Designing a minibinder against ribosomal protein uL22

A phenylalanine on one of the target's helices, with a tyrosine and a lysine about a turn away, was the landmark of this site. The target was bacterial uL22, a protein of the large ribosomal subunit, and the binder was a miniprotein of 67 residues.

The target sequence: MLKESKCQVKFIRQSPYKVRFVLDSVRGKKVNYALSSLNFSNKKAAVFIQKALNSAVSNFSQANENFDSDLLYVKEAFVDEGPKIKRFRPRAMGRASKILKRTSHLTVVVGEKGK

The starting binder: QSTFERAVRVIERALKRDDEESIFRAKLKIIFLFDDDDDDDDDEEFLRVVRIFRRVLREYRRRRHHH

Predicted starting complex, target first:
């Protein structure tokens, strides 16, 4: 019987393209390897992916009494585009320019290798 | 020195080693360089960098077989 746990982190204030760029290096890797590599950076995408992985592992441990954390791996990982948020950037002479900030919905699925 | 030029240098350094850890670290460094607001203009420049990353990595791996 296959065991897996999912975590979804919605409304991430970072572009889907940037999150996907990092996430492609995480997919398929052991969770402990991914977490140690992501810990190198304390910036947006790395923090959000770490949060999702830690939550997925926690969910897995609550659903599974006996598991080897060294065998946990990222079974699936993907990003959906979230809503764009209008913001205004201050400009000279009291003017403001419109910007659209992208958001992301991150999904990770963790499973135990050999099951 | 522009953000784009700094990103290209990160790409060049990572490809010398061409291992999973070096590539992963390079991606994190590139994200750090673009870690301001994520608007549409930033995405266009970032996507250009991603395309260069993939093309150069593919060409470098091809050359390693023809040394």
């Amino acid at each position: 019987m296959l065991k897996e746990s999912k975590c979804q982190v919605k409304f991430i204030r970072q572009s889907p393209y940037k999150v996907r760029f990092v996430l492609d290096s995480v997919r398929g890797k052991k969770v402990n390897y991914a977490l140690s590599s992501l810990n190198f950076s304390n910036k947006k995408a790395a923090v959000f992916i770490q949060k999702a992985l830690n939550s997925a592992v926690s969910n897995f441990s609550q659903a599974n009494e006996n598991f080897d954390s060294d065998l946990l791996y990222v079974k699936e990982a993907f990003v959906d585009e979230g809503p764009k948020i209008k913001r205004f950037r201050p400009r000279a002479m009291g003017r403001a320019s419109k910007i659209l900030k992208r958001t992301s919905h991150l999904t990770v699925v963790v499973g135990e290798k050999g099951k | 020195q522009s953000t784009f030029e700094r990103a290209v240098r990160v790409i060049e350094r990572a490809l010398k080693r061409d291992d999973e850890e070096s590539i992963f670290r390079a991606k994190l460094k590139i994200i750090f360089l673009f870690d301001d607001d994520d608007d549409d203009d930033d995405d266009e420049e970032f996507l250009r960098v991603v395309r260069i990353f993939r093309r150069v990595l593919r060409e470098y791996r091809r050359r390693r077989h023809h040394h």

Nothing here was measured at the bench: both the structures and the effect of each change came from computational prediction.

That landmark was the target's Phe21, and its neighbors were Tyr17 and Lys18. At the outset, the binder's second and third helices met around it. The second helix also ran across the target's Val22, Val26 and Leu38, while an aspartate-rich loop between the binder's helices faced target lysines and arginines. At each step, a script made a pair of substitutions in the best design so far, which we will call the current lead.

Step 1. We begin in the second helix, where p.Glu20Asp and p.Ile31Val together were predicted to stabilize the complex. Each shortened a side chain while keeping its character. Like the glutamate, Asp20 only grazed the target's Lys29 and Tyr33, and like the isoleucine, Val31 rested against the target's Lys18, Phe21 and Val22. Elsewhere, the binder's Asp35 lost touch with the target's Lys43. These contacts did not explain the gain, but the variant became the current lead.

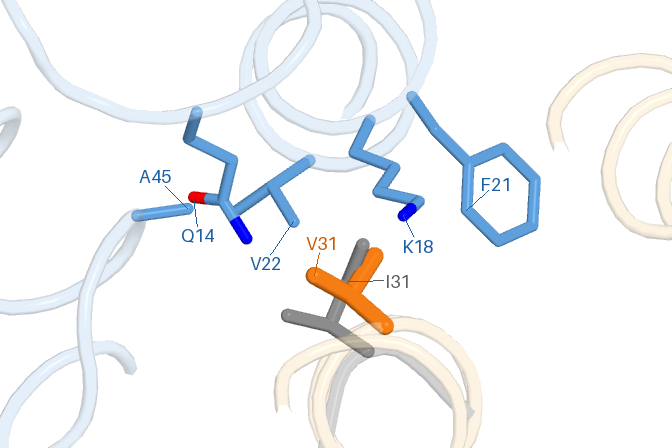
The p.Ile31Val substitution near the target's Lys18, Phe21 and Val22, with the old side chain in gray, the new one in orange and target residues in blue. In every panel, a dashed line is a polar contact in that particular model; the text goes by what most predictions agree on, which may be fewer bonds.

Step 2. The pair p.Lys27Gln and p.Phe53Trp was predicted to diminish binding sharply. In the second helix, Lys27 had lain against the target's Phe21 and hydrogen-bonded to both its backbone and the target's Ser25. The shorter, neutral glutamine kept all but the backbone bond. In the third helix, Trp53 still met the target's Phe21. The missing bond or the bulkier ring could have been responsible, and neither substitution was kept.

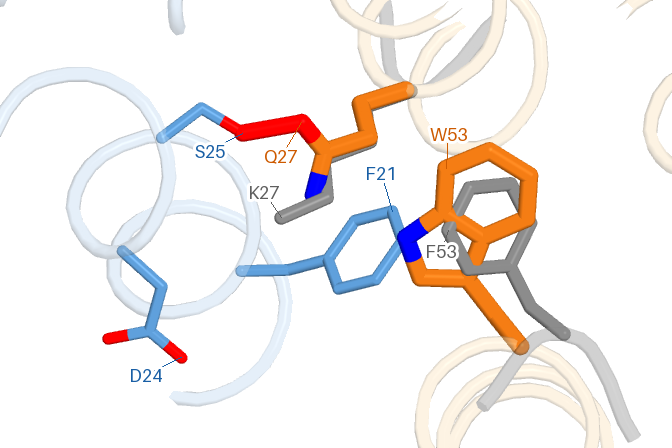
The p.Lys27Gln and p.Phe53Trp substitutions with the target's Phe21, Asp24 and Ser25.

Step 3. With p.Leu28Gln and p.Val31Met, the complex was predicted to be greatly destabilized. No reliable pose emerged, so we can reason only from the old contacts. The binder's Leu28 had nestled against the target's Val22, Leu38 and Ser41, a largely greasy spot where a polar amide would probably sit poorly. A long methionine may also have crowded the place Val31 had occupied beside the target's Phe21. The current lead stood.

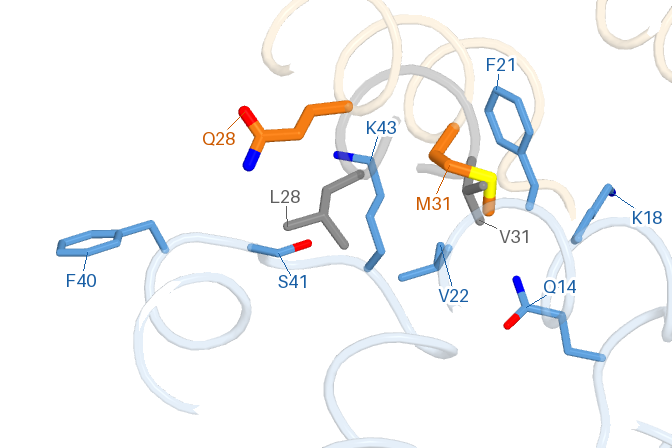
The p.Leu28Gln and p.Val31Met substitutions near the target's Lys18, Phe21, Val22 and Ser41.

Step 4. In the loop, p.Asp42Ala and p.Asp43Pro were predicted to diminish binding. Alanine touched the target's Tyr17 but gave up Asp42's salt bridge to the target's Lys18. Asp43 had hydrogen-bonded to the target's Ser15, leaned on its Tyr17 and paired with its Arg102, whereas proline made no lasting contact. Removing acids that had positive partners was a plausible cause, and the pair was dropped.

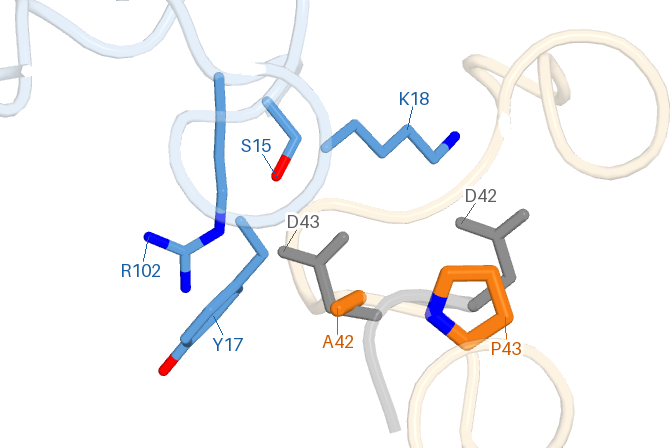
The p.Asp42Ala and p.Asp43Pro substitutions with the target's Ser15, Tyr17, Lys18 and Arg102.

Step 5. Next came p.Lys27Arg and p.Phe53Ser, predicted to destabilize the complex severely. The variant could not be placed with confidence and was set aside. Both original residues had touched the target's Phe21. Serine offered little to replace an aromatic ring, and arginine, although still positive, has a broad, flat tip that may not have suited the lysine's hydrogen bonds.

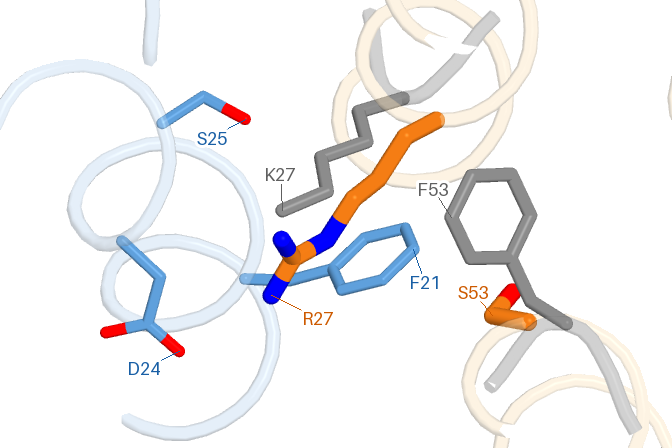
The p.Lys27Arg and p.Phe53Ser variant laid onto the earlier pose, beside the target's Phe21, Asp24 and Ser25.

Step 6. Combining p.Phe32Glu and p.Asp40Gln was predicted to boost binding. In the second helix, Phe32 had simply rested on the target's Lys43. Glutamate kept that contact and added a hydrogen bond to the target's Ser41, and an acid plausibly suited this polar, positive edge. In the loop, Asp40 had by then only brushed the target's Lys101, and glutamine found no regular partner. The binder's Val31 slipped off the target's Phe21, but both substitutions went forward in the current lead.

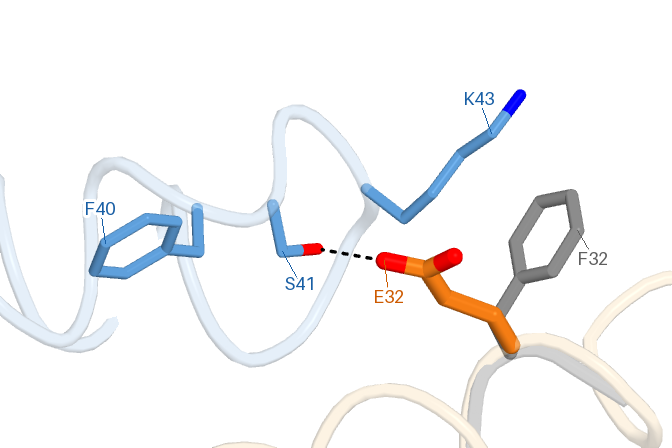
The p.Phe32Glu substitution with the target's Phe40, Ser41 and Lys43.

Step 7. For p.Ile30Met and p.Phe46Leu, the prediction was greatly diminished binding. Met30, in the second helix, still touched the target's Phe21. In the third helix, Phe46 had spanned the target's Tyr17, Lys18 and Phe21, but leucine no longer reached Phe21. The binder's Phe53 lost that ring too, and its Arg54 lost a salt bridge to the target's Asp24. Being hydrophobic may not have been enough at position 46. We stayed with the current lead.

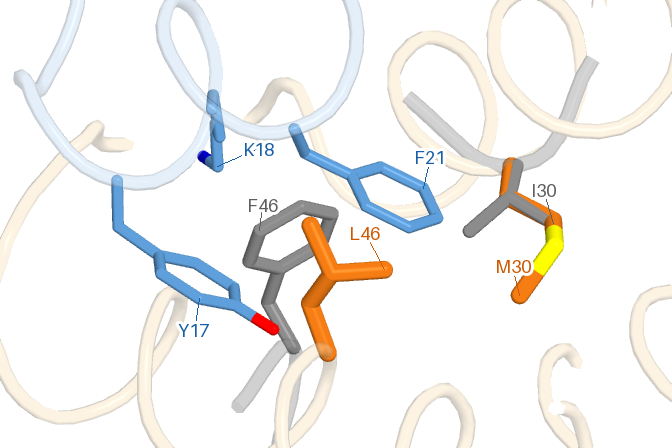
The p.Ile30Met and p.Phe46Leu substitutions with the target's Tyr17, Lys18 and Phe21.

Step 8. The substitutions p.Lys27Tyr and p.Asp41Leu were predicted to destabilize the complex markedly. Tyrosine lay across the target's Phe21, Asp24 and Ser25 but made neither of the lysine's hydrogen bonds. In the loop, Leu41 kept the aspartate's contact with the target's Leu100 and also touched its Arg102. Extra surface contact apparently did not make up for the lost polar bonds or the lost charges, and the pair was discarded.

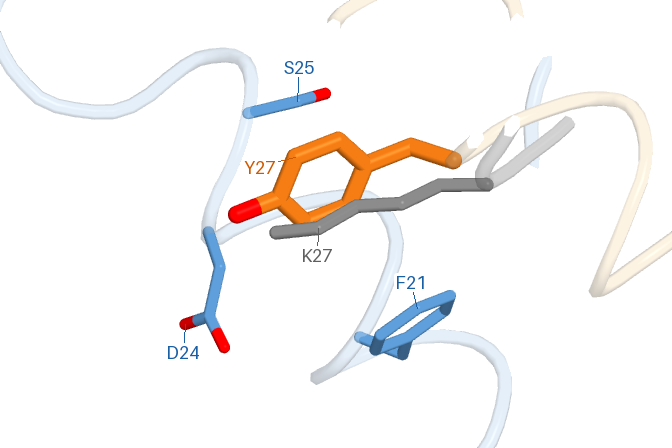
The p.Lys27Tyr substitution with the target's Phe21, Asp24 and Ser25.

Step 9. Together, p.Glu21Asp and p.Phe46Ser were predicted to diminish binding steeply. The binder's Glu21, in the second helix, had hydrogen-bonded to the target's Tyr33 and Ser37; the shorter aspartate reached only Tyr33. Meanwhile, Ser46 scarcely touched the target's Lys18 and left its Tyr17 and Phe21 altogether. With losses in separate parts of the site, the cost could not be divided between them. Neither substitution was carried on.

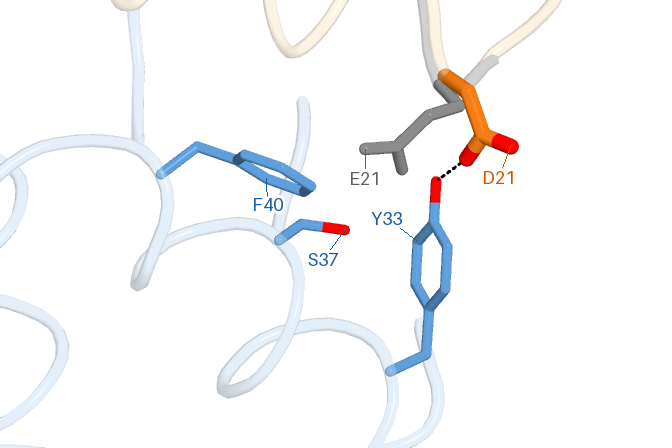
The p.Glu21Asp substitution with the target's Tyr33, Ser37 and Phe40.

Step 10. When p.Asp41Tyr was paired with p.Phe46Asn, a large destabilization of the complex was predicted. Tyr41 gave up the target's Leu100 and merely skimmed its Arg89. Asn46 held on to the target's Lys18 but neither aromatic neighbor, and the binder's Asp43 came away from the target's Ser15 and Tyr17. A small polar residue seemed a poor stand-in for the ring, and the current lead was unchanged.

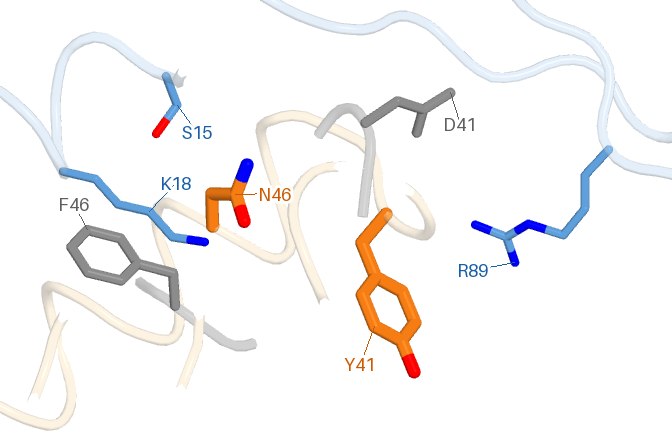
The p.Asp41Tyr and p.Phe46Asn substitutions near the target's Ser15, Lys18 and Arg89, with the old binder laid onto the new pose.

Step 11. The pair p.Asp38Glu and p.Arg54Tyr was predicted to stabilize the complex. In the loop, Asp38 had rested against the target's Arg89, and Glu38 now formed a backbone hydrogen bond with it. In the third helix, Tyr54 traded the arginine's salt bridge with the target's Asp24 for contact with its Phe21. Salt bridges also appeared from the binder's Asp35, Asp36 and Asp41 to the target's Lys18, Lys43 and Arg89, respectively, although backbone bonds to the target's Lys18 and Lys44 were lost. Added aromatic packing and better charge pairing may both have helped. This became the current lead.

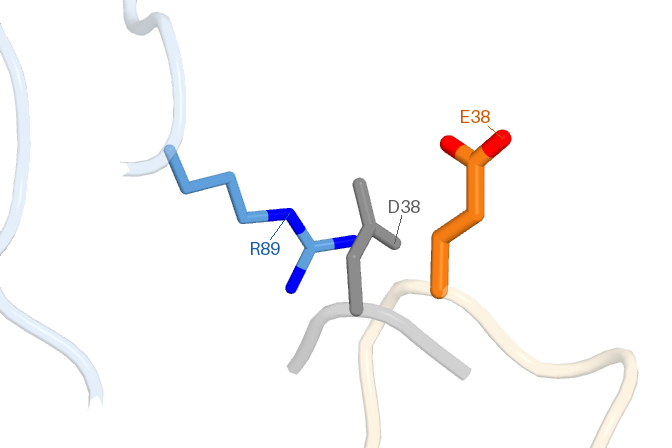
The p.Asp38Glu substitution with the target's Arg89.

Step 12. Introducing p.Leu28Trp and p.Phe46Arg was predicted to diminish binding drastically. There was no trustworthy pose to inspect. Tryptophan may have been too large for the leucine's place between the target's Val22 and Leu38, while arginine would have put a positive charge beside the target's Lys18, where an aromatic ring had been. Both were left behind.

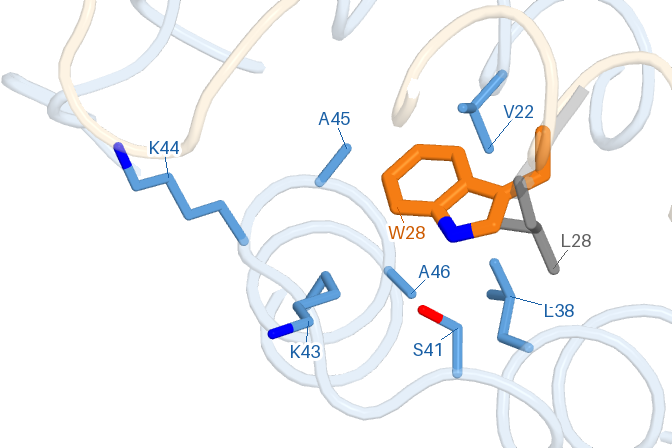
The p.Leu28Trp variant laid onto the earlier pose, near the target's Val22, Leu38 and Ser41.

Step 13. With p.Asp43Asn and p.Val50Tyr, the complex was predicted to be destabilized. Asparagine is nearly the shape of aspartate, yet it kept no stable hold on the target's Ser15, Tyr17 or Arg102, which suggested that the charge mattered. In the third helix, Tyr50 added the target's Tyr17 to the valine's contact with Phe21, but the binder's Asp35 and Asp36 lost their salt bridges. The current lead stayed in place.

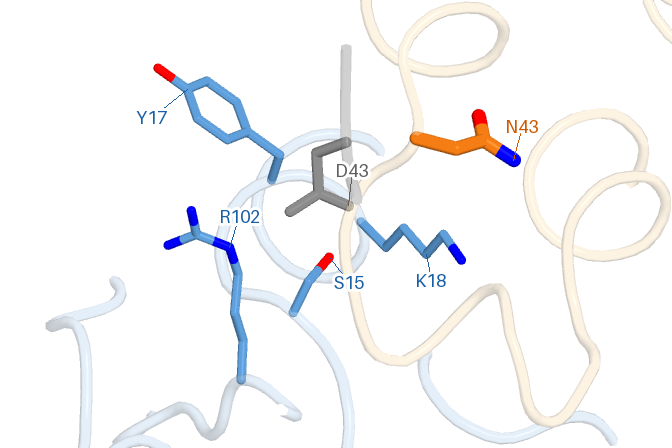
The p.Asp43Asn substitution with the target's Ser15, Tyr17, Lys18 and Arg102.

Step 14. A major drop in binding was predicted for p.Phe46Gln with p.Tyr54Asn. Each replaced a third-helix ring with an amide. Gln46 touched only the target's Lys18, and Asn54 had no persistent contact, so both had left the target's Phe21. The binder's Asp41 also lost salt bridges to the target's Arg89 and Arg91. Stripping away the aromatic cover probably loosened the interface, and the variant went no further.

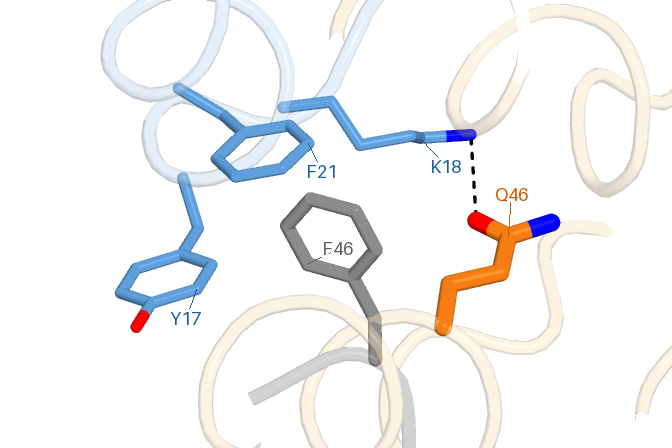
The p.Phe46Gln substitution with the target's Tyr17, Lys18 and Phe21.

Step 15. Also in the third helix, p.Leu47Glu and p.Val50Leu were predicted to diminish binding. Leu47 had lain against the target's Tyr17, which glutamate hardly reached. Leu50 met the target's Phe21 as valine had, and the binder's Asp41 lost its salt bridge to the target's Arg91. Losing nonpolar contact with the tyrosine was a reasonable explanation, though the larger leucine could have contributed. Neither was retained.

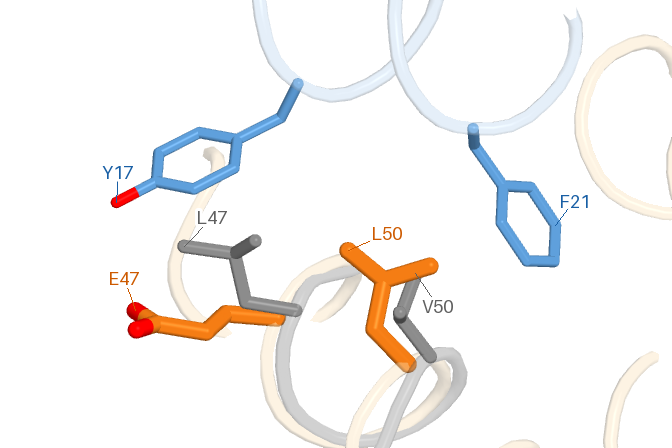
The p.Leu47Glu and p.Val50Leu substitutions with the target's Tyr17 and Phe21.

Step 16. In the second helix, p.Phe24Pro and p.Asp35Ser were predicted to destabilize the complex heavily. The binder's Phe24 had covered the target's Ser25, Val26, Tyr33, Ser37 and Leu38. Proline touched only the serines, and it also tends to disrupt helices. Ser35 kept the hydrogen bond to the target's Gln14 but lost the salt bridge to its Lys18. Both hydrophobic packing and charge pairing appeared to suffer, and we kept the current lead.

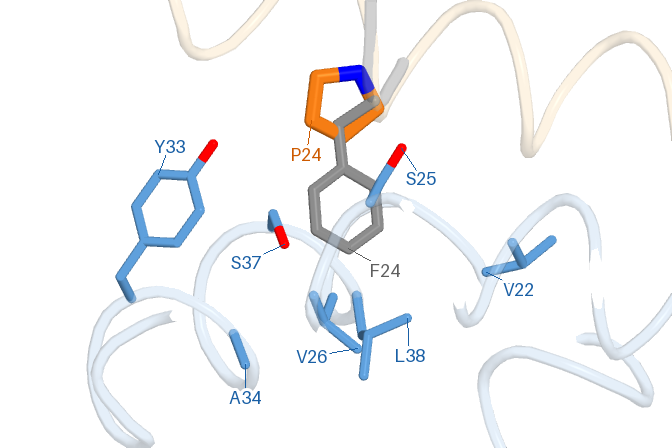
The p.Phe24Pro substitution with the target's Ser25, Val26, Tyr33, Ser37 and Leu38.

Step 17. Pairing p.Lys27Leu with p.Asp43Asn was predicted to diminish binding profoundly. No dependable pose was found. Leucine's side chain could not have supplied the lysine's hydrogen bonds to the target's Ser25 and the backbone of its Phe21. Asn43 had accompanied a milder loss in step 13, which cast suspicion on Leu27 without isolating it. The pair was not adopted.

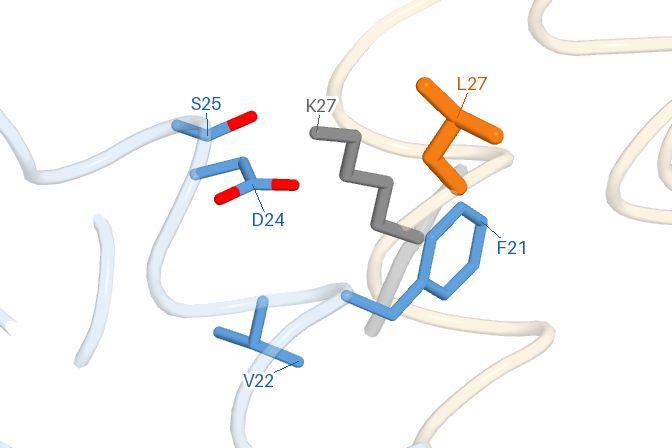
The p.Lys27Leu variant laid onto the earlier pose, beside the target's Phe21, Val22, Asp24 and Ser25.

Step 18. The combination of p.Leu28Thr and p.Glu32Arg was predicted to destabilize the complex. Threonine still touched the target's Val22 and Ser41 but fell short of its Leu38. Arg32 brought a positive charge close to the target's Lys43, and the binder's Asp36 lost its salt bridge to that lysine. Thinner packing and repulsion were both likely contributors, and the current lead remained.

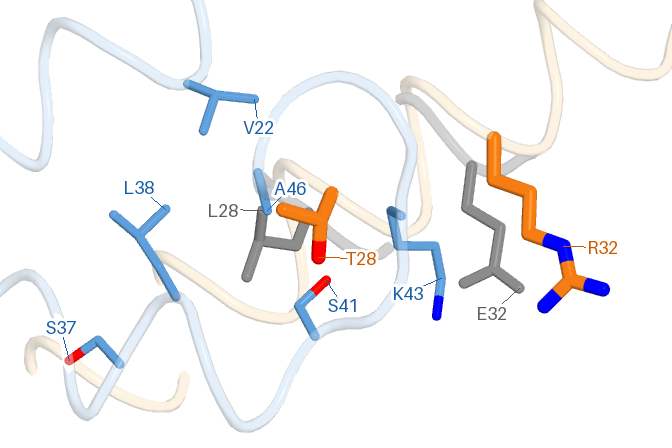
The p.Leu28Thr and p.Glu32Arg substitutions with the target's Val22, Leu38, Ser41 and Lys43.

The best design overall was therefore the one from step 11, carrying p.Glu20Asp, p.Ile31Val, p.Phe32Glu, p.Asp38Glu, p.Asp40Gln and p.Arg54Tyr. It was predicted to bind far better than the starting design, with a confidently modelled interface.

The final binder: QSTFERAVRVIERALKRDDDESIFRAKLKIVELFDDDEDQDDDEEFLRVVRIFYRVLREYRRRRHHH

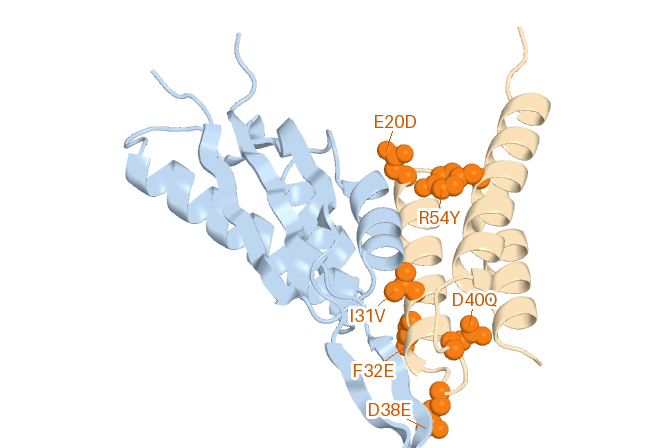
The whole final complex, with the target in pale blue, the binder in pale orange and the side chains that differ from the start as orange spheres.

So what did this target want? Because substitutions always came in pairs, the answer for any one position is an inference. Above all, the predictions favored a hydrophobic, partly aromatic cover over the target's Tyr17 and Phe21, supplied by the binder's Ile30, Phe46, Leu47, Val50, Phe53 and Tyr54. They favored lysine at binder position 27, where it could both pack and hydrogen-bond. Every variant that replaced Phe46 or Lys27 fared far worse.

Further along the site, the predictions favored a broad ring at binder position 24 and a leucine at 28 against the target's Val22, Val26 and Leu38 patch, with the binder's Glu21 reaching the target's Tyr33 and Ser37. Around the positive rim they favored acids, at binder positions 32, 35, 36, 38, 41 and especially 43, although the acid at 40 proved dispensable. The things to avoid, by these predictions, were small or polar residues in the hydrophobic contacts, proline in the second helix, removal of the acid at binder position 43, and positive charge facing the target's lysines.